Designing a minibinder against a MerR-type protein

The target is an HTH merR-type domain-containing protein from Comamonadaceae.

Target sequence: MYIGALAAESGASAKAIRLYESLGLLGRVQRLGKYRVYTEQHLVLVRMIKQAQAMGLRLAEVVPVLRGRTAEPDWDALLRQVGQRRTEIALEVTRLQALDAQLQAIQTEITACTGTQLPVPLAACA

Starting binder: QEREEEIERMLEILRNFLRDFLSFYRSFEREKKEGGLDEEEEEEARRFASIFLSFGIYMIERLMRALQ

Backbone model:
Amino acid sequence: MYIGALAAESGASAKAIRLYESLGLLGRVQRLGKYRVYTEQHLVLVRMIKQAQAMGLRLAEVVPVLRGRTAEPDWDALLRQVGQRRTEIALEVTRLQALDAQLQAIQTEITACTGTQLPVPLAACA
Amino acid sequence: QEREEEIERMLEILRNFLRDFLSFYRSFEREKKEGGLDEEEEEEARRFASIFLSFGIYMIERLMRALQ
């Protein structure tokens, strides 16, 4: 696909796509005559870069990684960090569920006291 | 309310990123197993995987800070 289609499908501007390419983030880009031809893999890469930028990543932080091949991300540390946060969220969900159950019990108690039209004494509510 | 909307936006961005990254990674692993990559192609693919993995880590750390 040409740069116009790549921009439309990725949501990145043509200027941004040219910047990504100049930084080496798209790898090889073939030409047909004088025009650059982009692939579906280039579309995926552009979308990923755009999403990282939307989260605040600055592309200058990438250049040292492109130069160095000795720094590997620590997946195990990341997975442990995510797992810990999931546990904290699960505890909060449990607390909220307990609160909901208490409110439901209050609703039931009130309905039992106010929901009858029979001449049953209200003393059972007191 | 604005905080919940921002977290939902960040989660959507992260989900889309991870979907694309996993698609890229599965394609690489399939080609590697089928012997369709030479040494330069395999190293280039590993380099790209490492770069985009680093993007993913940054995004997850940003989300974790927003959830605190």

All structures and outcomes here are computed predictions, not experimental measurements.

1. The verdict on F21L with E44Y is reduced predicted binding relative to the starting design, our baseline. In the binder's first helix, Leu21 still meets target Met48 and Trp75. In the second, Tyr44 gains a hydrogen bond to the backbone of target Leu25, but binder Phe48, Phe52 and Tyr58 each lose some packing. Those losses may outweigh the gain, though neither replacement can be singled out.

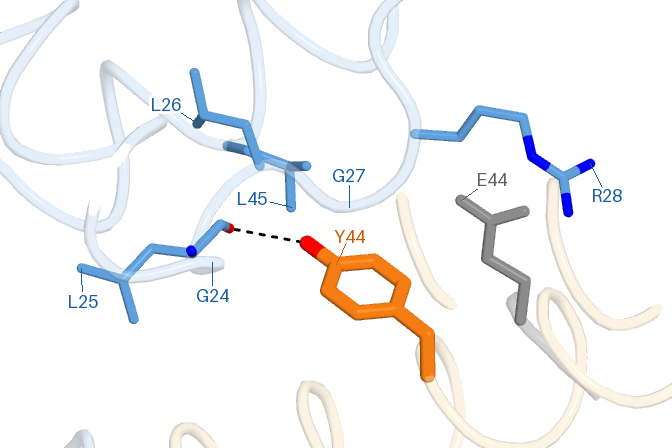
E44Y beside target Leu25, Leu26 and Gly27, with the old side chain gray, the new one orange and target residues blue. The close-ups each come from a single predicted structure, whose polar contacts are dashed; some don't hold up in repeat predictions, and the text doesn't count them.

2. Compared with the baseline, E43A with F55Y is predicted to be worse. Binder position 43 makes no lasting contact either way. Tyr55, in the second helix, keeps the phenylalanine's contacts with target Ala52 and Leu57 and adds Val62. These neighbours are nonpolar, so burying a hydroxyl among them may be costly.

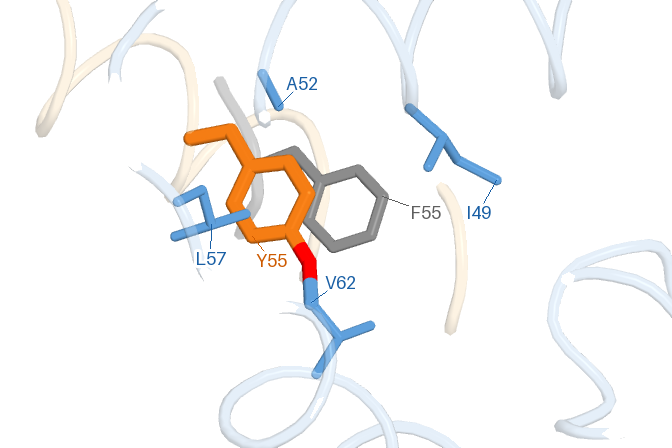
F55Y with target Ile49, Ala52, Leu57 and Val62.

3. For the F55A and I60V variant, predicted affinity declines. Binder Ala55 loses target Ala52 and only grazes Leu57, while binder Val60 comes to rest against target Arg85. Removing the ring probably leaves hydrophobic space unfilled.

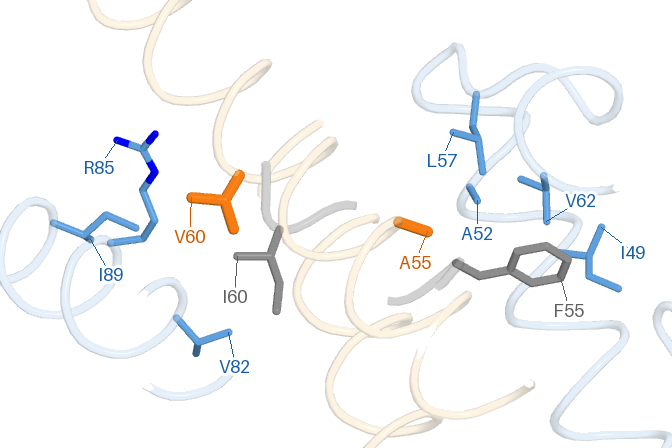
F55A and I60V with target Ala52, Leu57, Val82 and Arg85.

4. The replacements N16D and F48Y underperform the baseline in the prediction. Binder position 16 stays marginal to target Gln51. Binder Tyr48 keeps its packing along target Leu25 to Gly27 and adds hydrogen bonds to the backbone of Gly24 and Gly27, while binder Asp20 loses target Val44. The contacts do not clearly explain the decline.

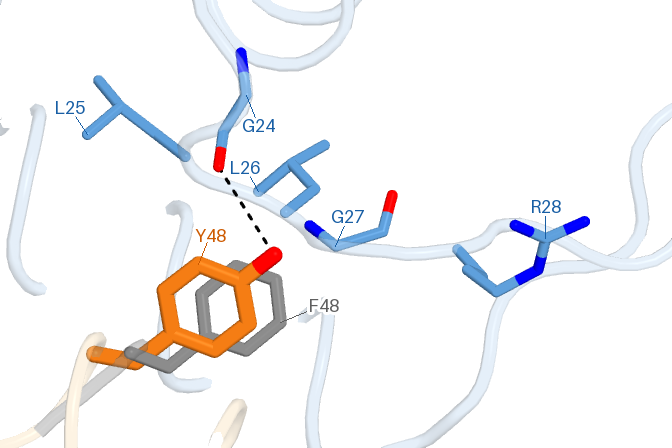
F48Y with target Gly24 through Arg28.

5. The F55E and R62A variant, set against the baseline, is predicted to be a far weaker binder. It cannot be placed reliably on the target, so its contacts are unknown. Glutamate brings charge to a nonpolar site, and alanine cannot make the side-chain hydrogen bond from binder Arg62 to the backbone of target Met55. Either could be damaging.

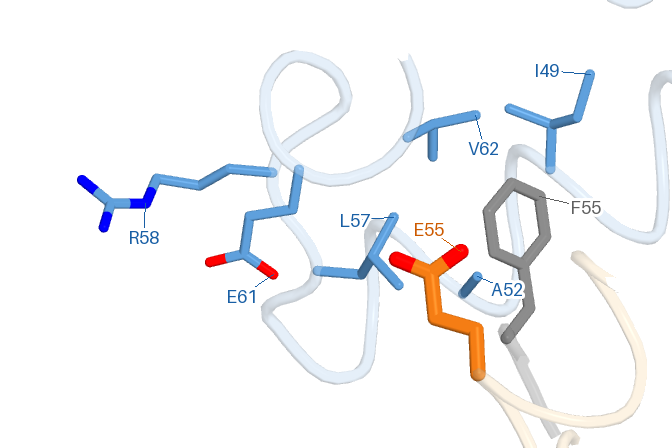
F55E laid onto the baseline's pose, with target Ile49, Ala52, Leu57 and Val62.

6. The verdict on N16A with R62Y is greatly reduced predicted binding. Binder position 16 remains peripheral. Tyr62 still lies against target Met55 but bonds to the backbone of Gly56 instead. The binder shifts, its Phe17 losing a backbone hydrogen bond to target Gln51 and its Asp20 leaving target Val44 and Met48. Disturbance of the first helix may account for the drop.

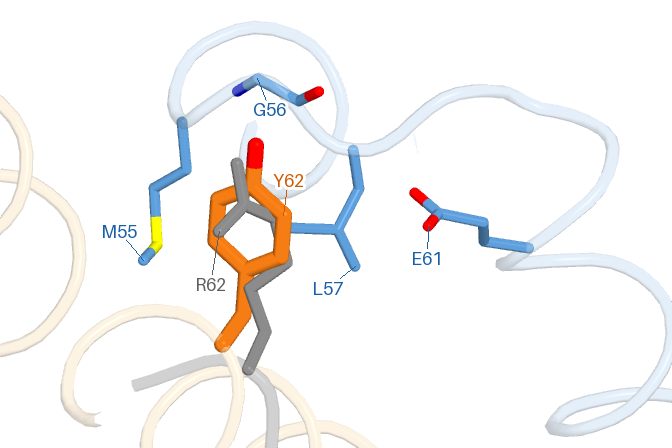
R62Y with target Met55, Gly56, Leu57 and Glu61.

7. Against the baseline, F55D with L67A is computed to be far worse, and no dependable binding arrangement emerges. Aspartate, like glutamate, seems ill suited to target Ala52 and Leu57. Shortening binder Leu67, which lies against target Arg85 in the baseline, may add to the harm.

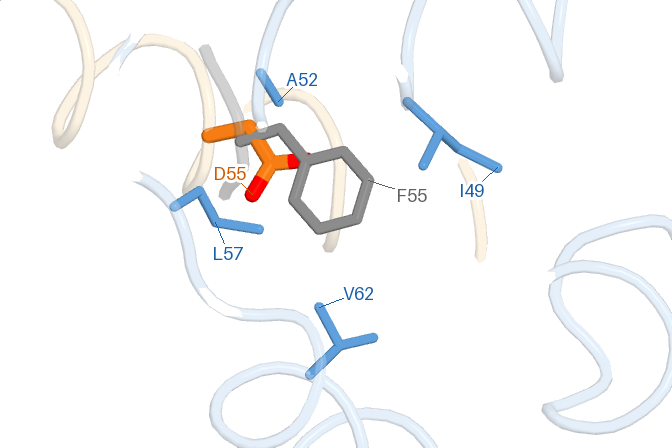
F55D laid onto the baseline's pose, with target Ile49, Ala52, Leu57 and Val62.

8. For the N16R and F55M variant, predicted affinity holds about steady, and the baseline stays. Binder Arg16 only brushes target Gln51. The new methionine keeps target Ala52 and Leu57 and also reaches Ile49 and Val62. Alongside the earlier variants, this suggests that binder position 55 needs nonpolar bulk more than an aromatic ring.

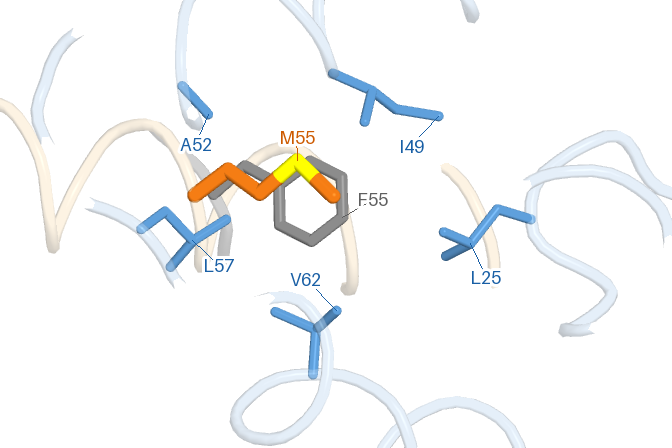
F55M with target Leu25, Ile49, Ala52, Leu57 and Val62.

9. The pair D20W and Y58M roughly matches the baseline in predicted binding and is not kept. Binder Trp20 adds target Arg47 to its position's contacts with Val44 and Met48. Binder Met58 gives up the hydrogen bond to the backbone of target Gly56 but reaches Val62 and Val65. The binder shifts, and gains and losses appear to cancel.

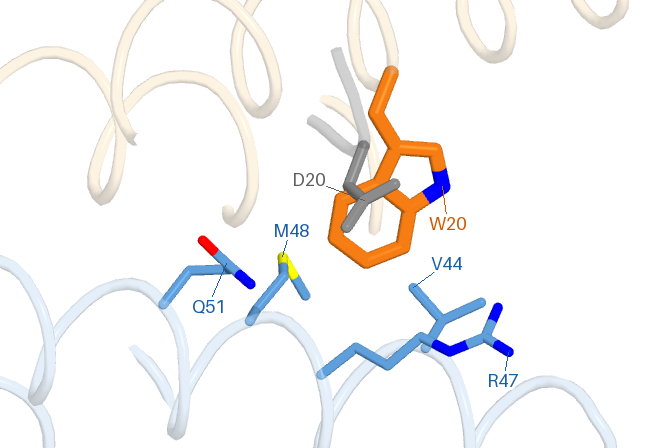
D20W with target Val44, Arg47, Met48 and Gln51.

10. The I57R and R62K variant is expected to bind far more weakly than the baseline. Binder Lys62 preserves both the packing and the backbone hydrogen bond at target Met55, whereas binder Arg57 loses the isoleucine's contact with target Leu78. Charge at this hydrophobic position is the likelier cause, although it is not tested alone.

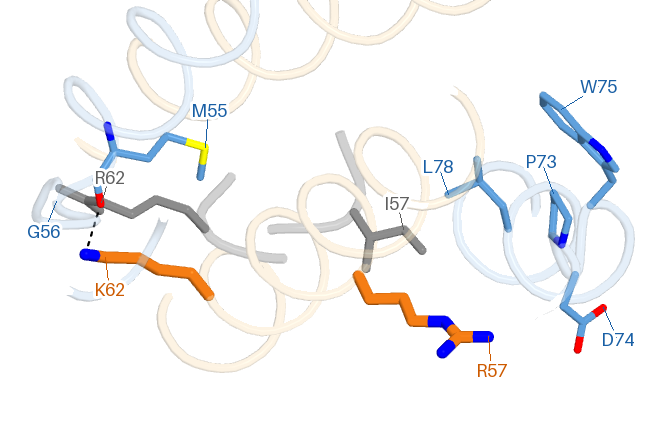
I57R and R62K with target Met55, Gly56, Trp75 and Leu78.

11. The verdict on M10F with R46L is sharply reduced predicted binding, with no trustworthy placement on the target. In the baseline, binder Met10 rests on target Met55, while binder Arg46 hardly reaches target Glu72. A rigid ring may fit less well than flexible methionine, but the cause remains unresolved.

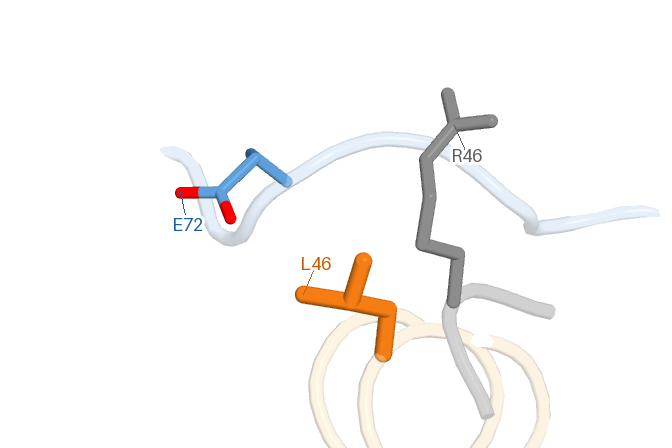
R46L with target Glu72.

12. Relative to the baseline, F52Y with I60S is predicted to be far worse, and its bound position is uncertain. Binder Phe52 normally sits among target Leu45, Met48 and Ile49, whose side chains offer a hydroxyl no good partner. Serine also removes nonpolar surface near target Leu78 and Val82, so added polarity could hurt at either site.

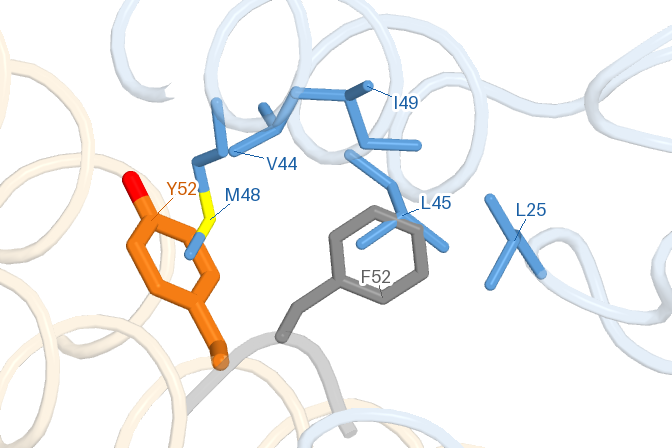
F52Y with target Leu45, Met48 and Ile49.

13. For the F21Y and L53G variant, predicted affinity improves, and it becomes the baseline. Binder Tyr21 keeps target Met48 but loses Trp75, and binder Gly53 gives up most of the leucine's contact with target Pro73 and Trp75. Meanwhile, binder Ser50 gains a hydrogen bond to the backbone of target Ala71. Removing bulk may let this target loop settle against the second helix, though the two replacements cannot be separated.

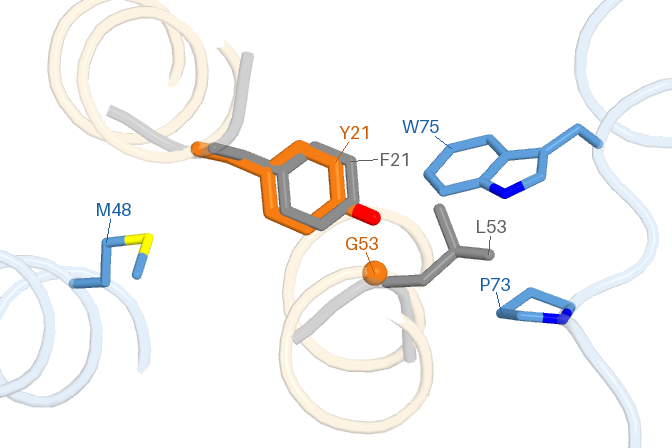
L53G and F21Y with target Met48, Pro73 and Trp75.

14. The replacements R47E and A49L outperform the new baseline in predicted binding, and both are carried forward. Binder Arg47 sits near the like charge of target Arg67; glutamate removes that pairing and hydrogen-bonds to the backbone of target Gly68. Binder position 49 has no persistent contact before or after. Elsewhere, binder Tyr25 bonds to target Glu72 and binder Glu44 forms a salt bridge with target Arg28, while binder Asp20 loses one with target Arg47. Relief of repulsion is a plausible explanation, but Leu49 may contribute indirectly.

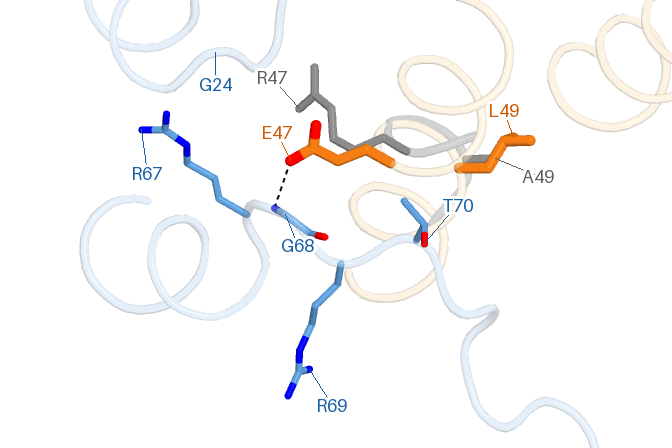
R47E and A49L with target Gly24 and Arg67 through Thr70.

15. The E40M and F55P variant, set against this baseline, is a far weaker binder in the model. Binder Met40 loses the glutamate's salt bridge with target Arg28. Binder Phe55 by now touches target Leu25, Ala52, Leu57, Leu59, Val63 and Leu66, whereas proline reaches only Leu57 and Val62. Proline also lacks the backbone NH that a helix uses for hydrogen bonding, so it may distort the second helix.

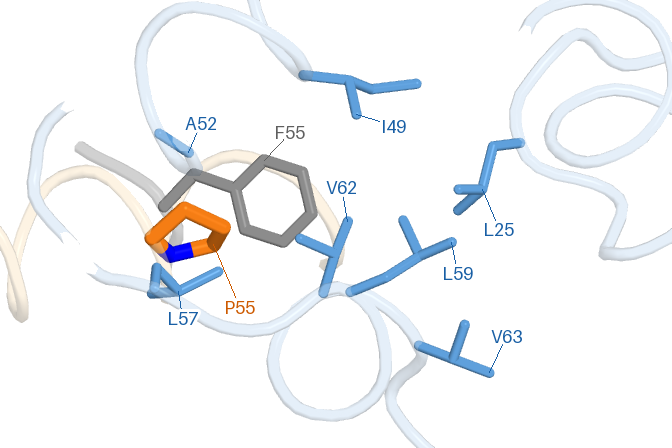
F55P with target Leu25, Ala52, Leu57, Leu59, Val62 and Val63.

16. The verdict on Y58I with M64L is essentially unchanged predicted binding, so neither is kept. Binder Ile58 retains target Leu57 without the bond to Gly56, and binder Leu64 adds target Gln81 to Val82 and Arg85. Binder Arg62 picks up a bond to the target's Gly56 backbone, which may compensate, while other hydrogen bonds come and go.

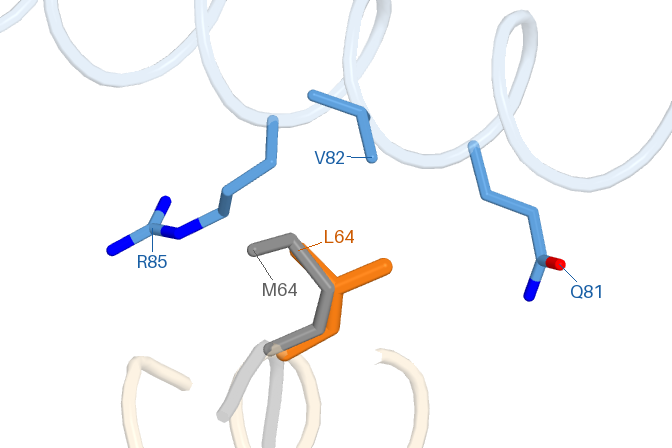
M64L with target Gln81, Val82 and Arg85.

The best design is variant 14, carrying F21Y, R47E, A49L and L53G. It is predicted to bind far better than the start, and its interface is modelled with confidence.

Final binder: QEREEEIERMLEILRNFLRDYLSFYRSFEREKKEGGLDEEEEEEAREFLSIFGSFGIYMIERLMRALQ

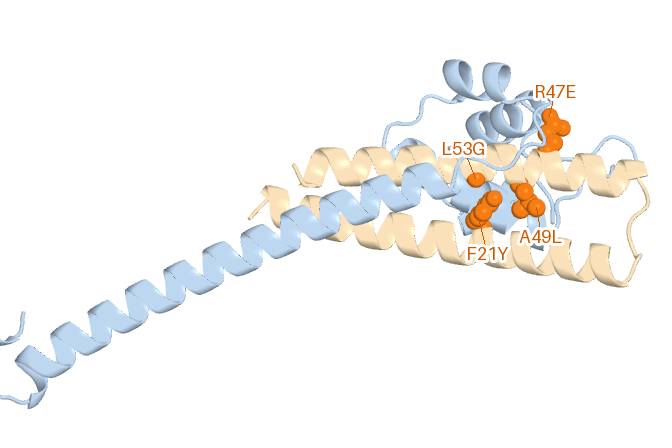
The final complex, with the target pale blue, the binder pale orange and side chains that differ from the start as orange spheres.

The predictions favor a hydrophobic core built around binder Phe52, against target Leu45, Met48 and Ile49, and a large nonpolar side chain at binder position 55, against target Ala52 and Leu57. Phenylalanine serves at 55, and methionine appears tolerated. Binder Met10, Ile13, Phe17 and Met59 cover the target helix from Met48 to Met55, while binder Ile57 meets target Pro73 and Trp75.

Around that core, they favor binder Tyr21 paired with a small residue at 53, and Glu47 paired with Leu49, with closer engagement of the target loop from Gly68 to Glu72. The preferred design also keeps glutamates at 40 and 44 facing target Arg28, and Arg62 bonded to the backbone of target Met55. Binder positions 20, 58 and 64 seem more permissive.

The predictions disfavor variants with charge, alanine or proline at binder position 55, tyrosine at 48, 52 or 55, or arginine at 57. Because every replacement comes with a partner, these preferences are inferences, but they suggest protecting the nonpolar core before adding hydrogen bonds at its edge.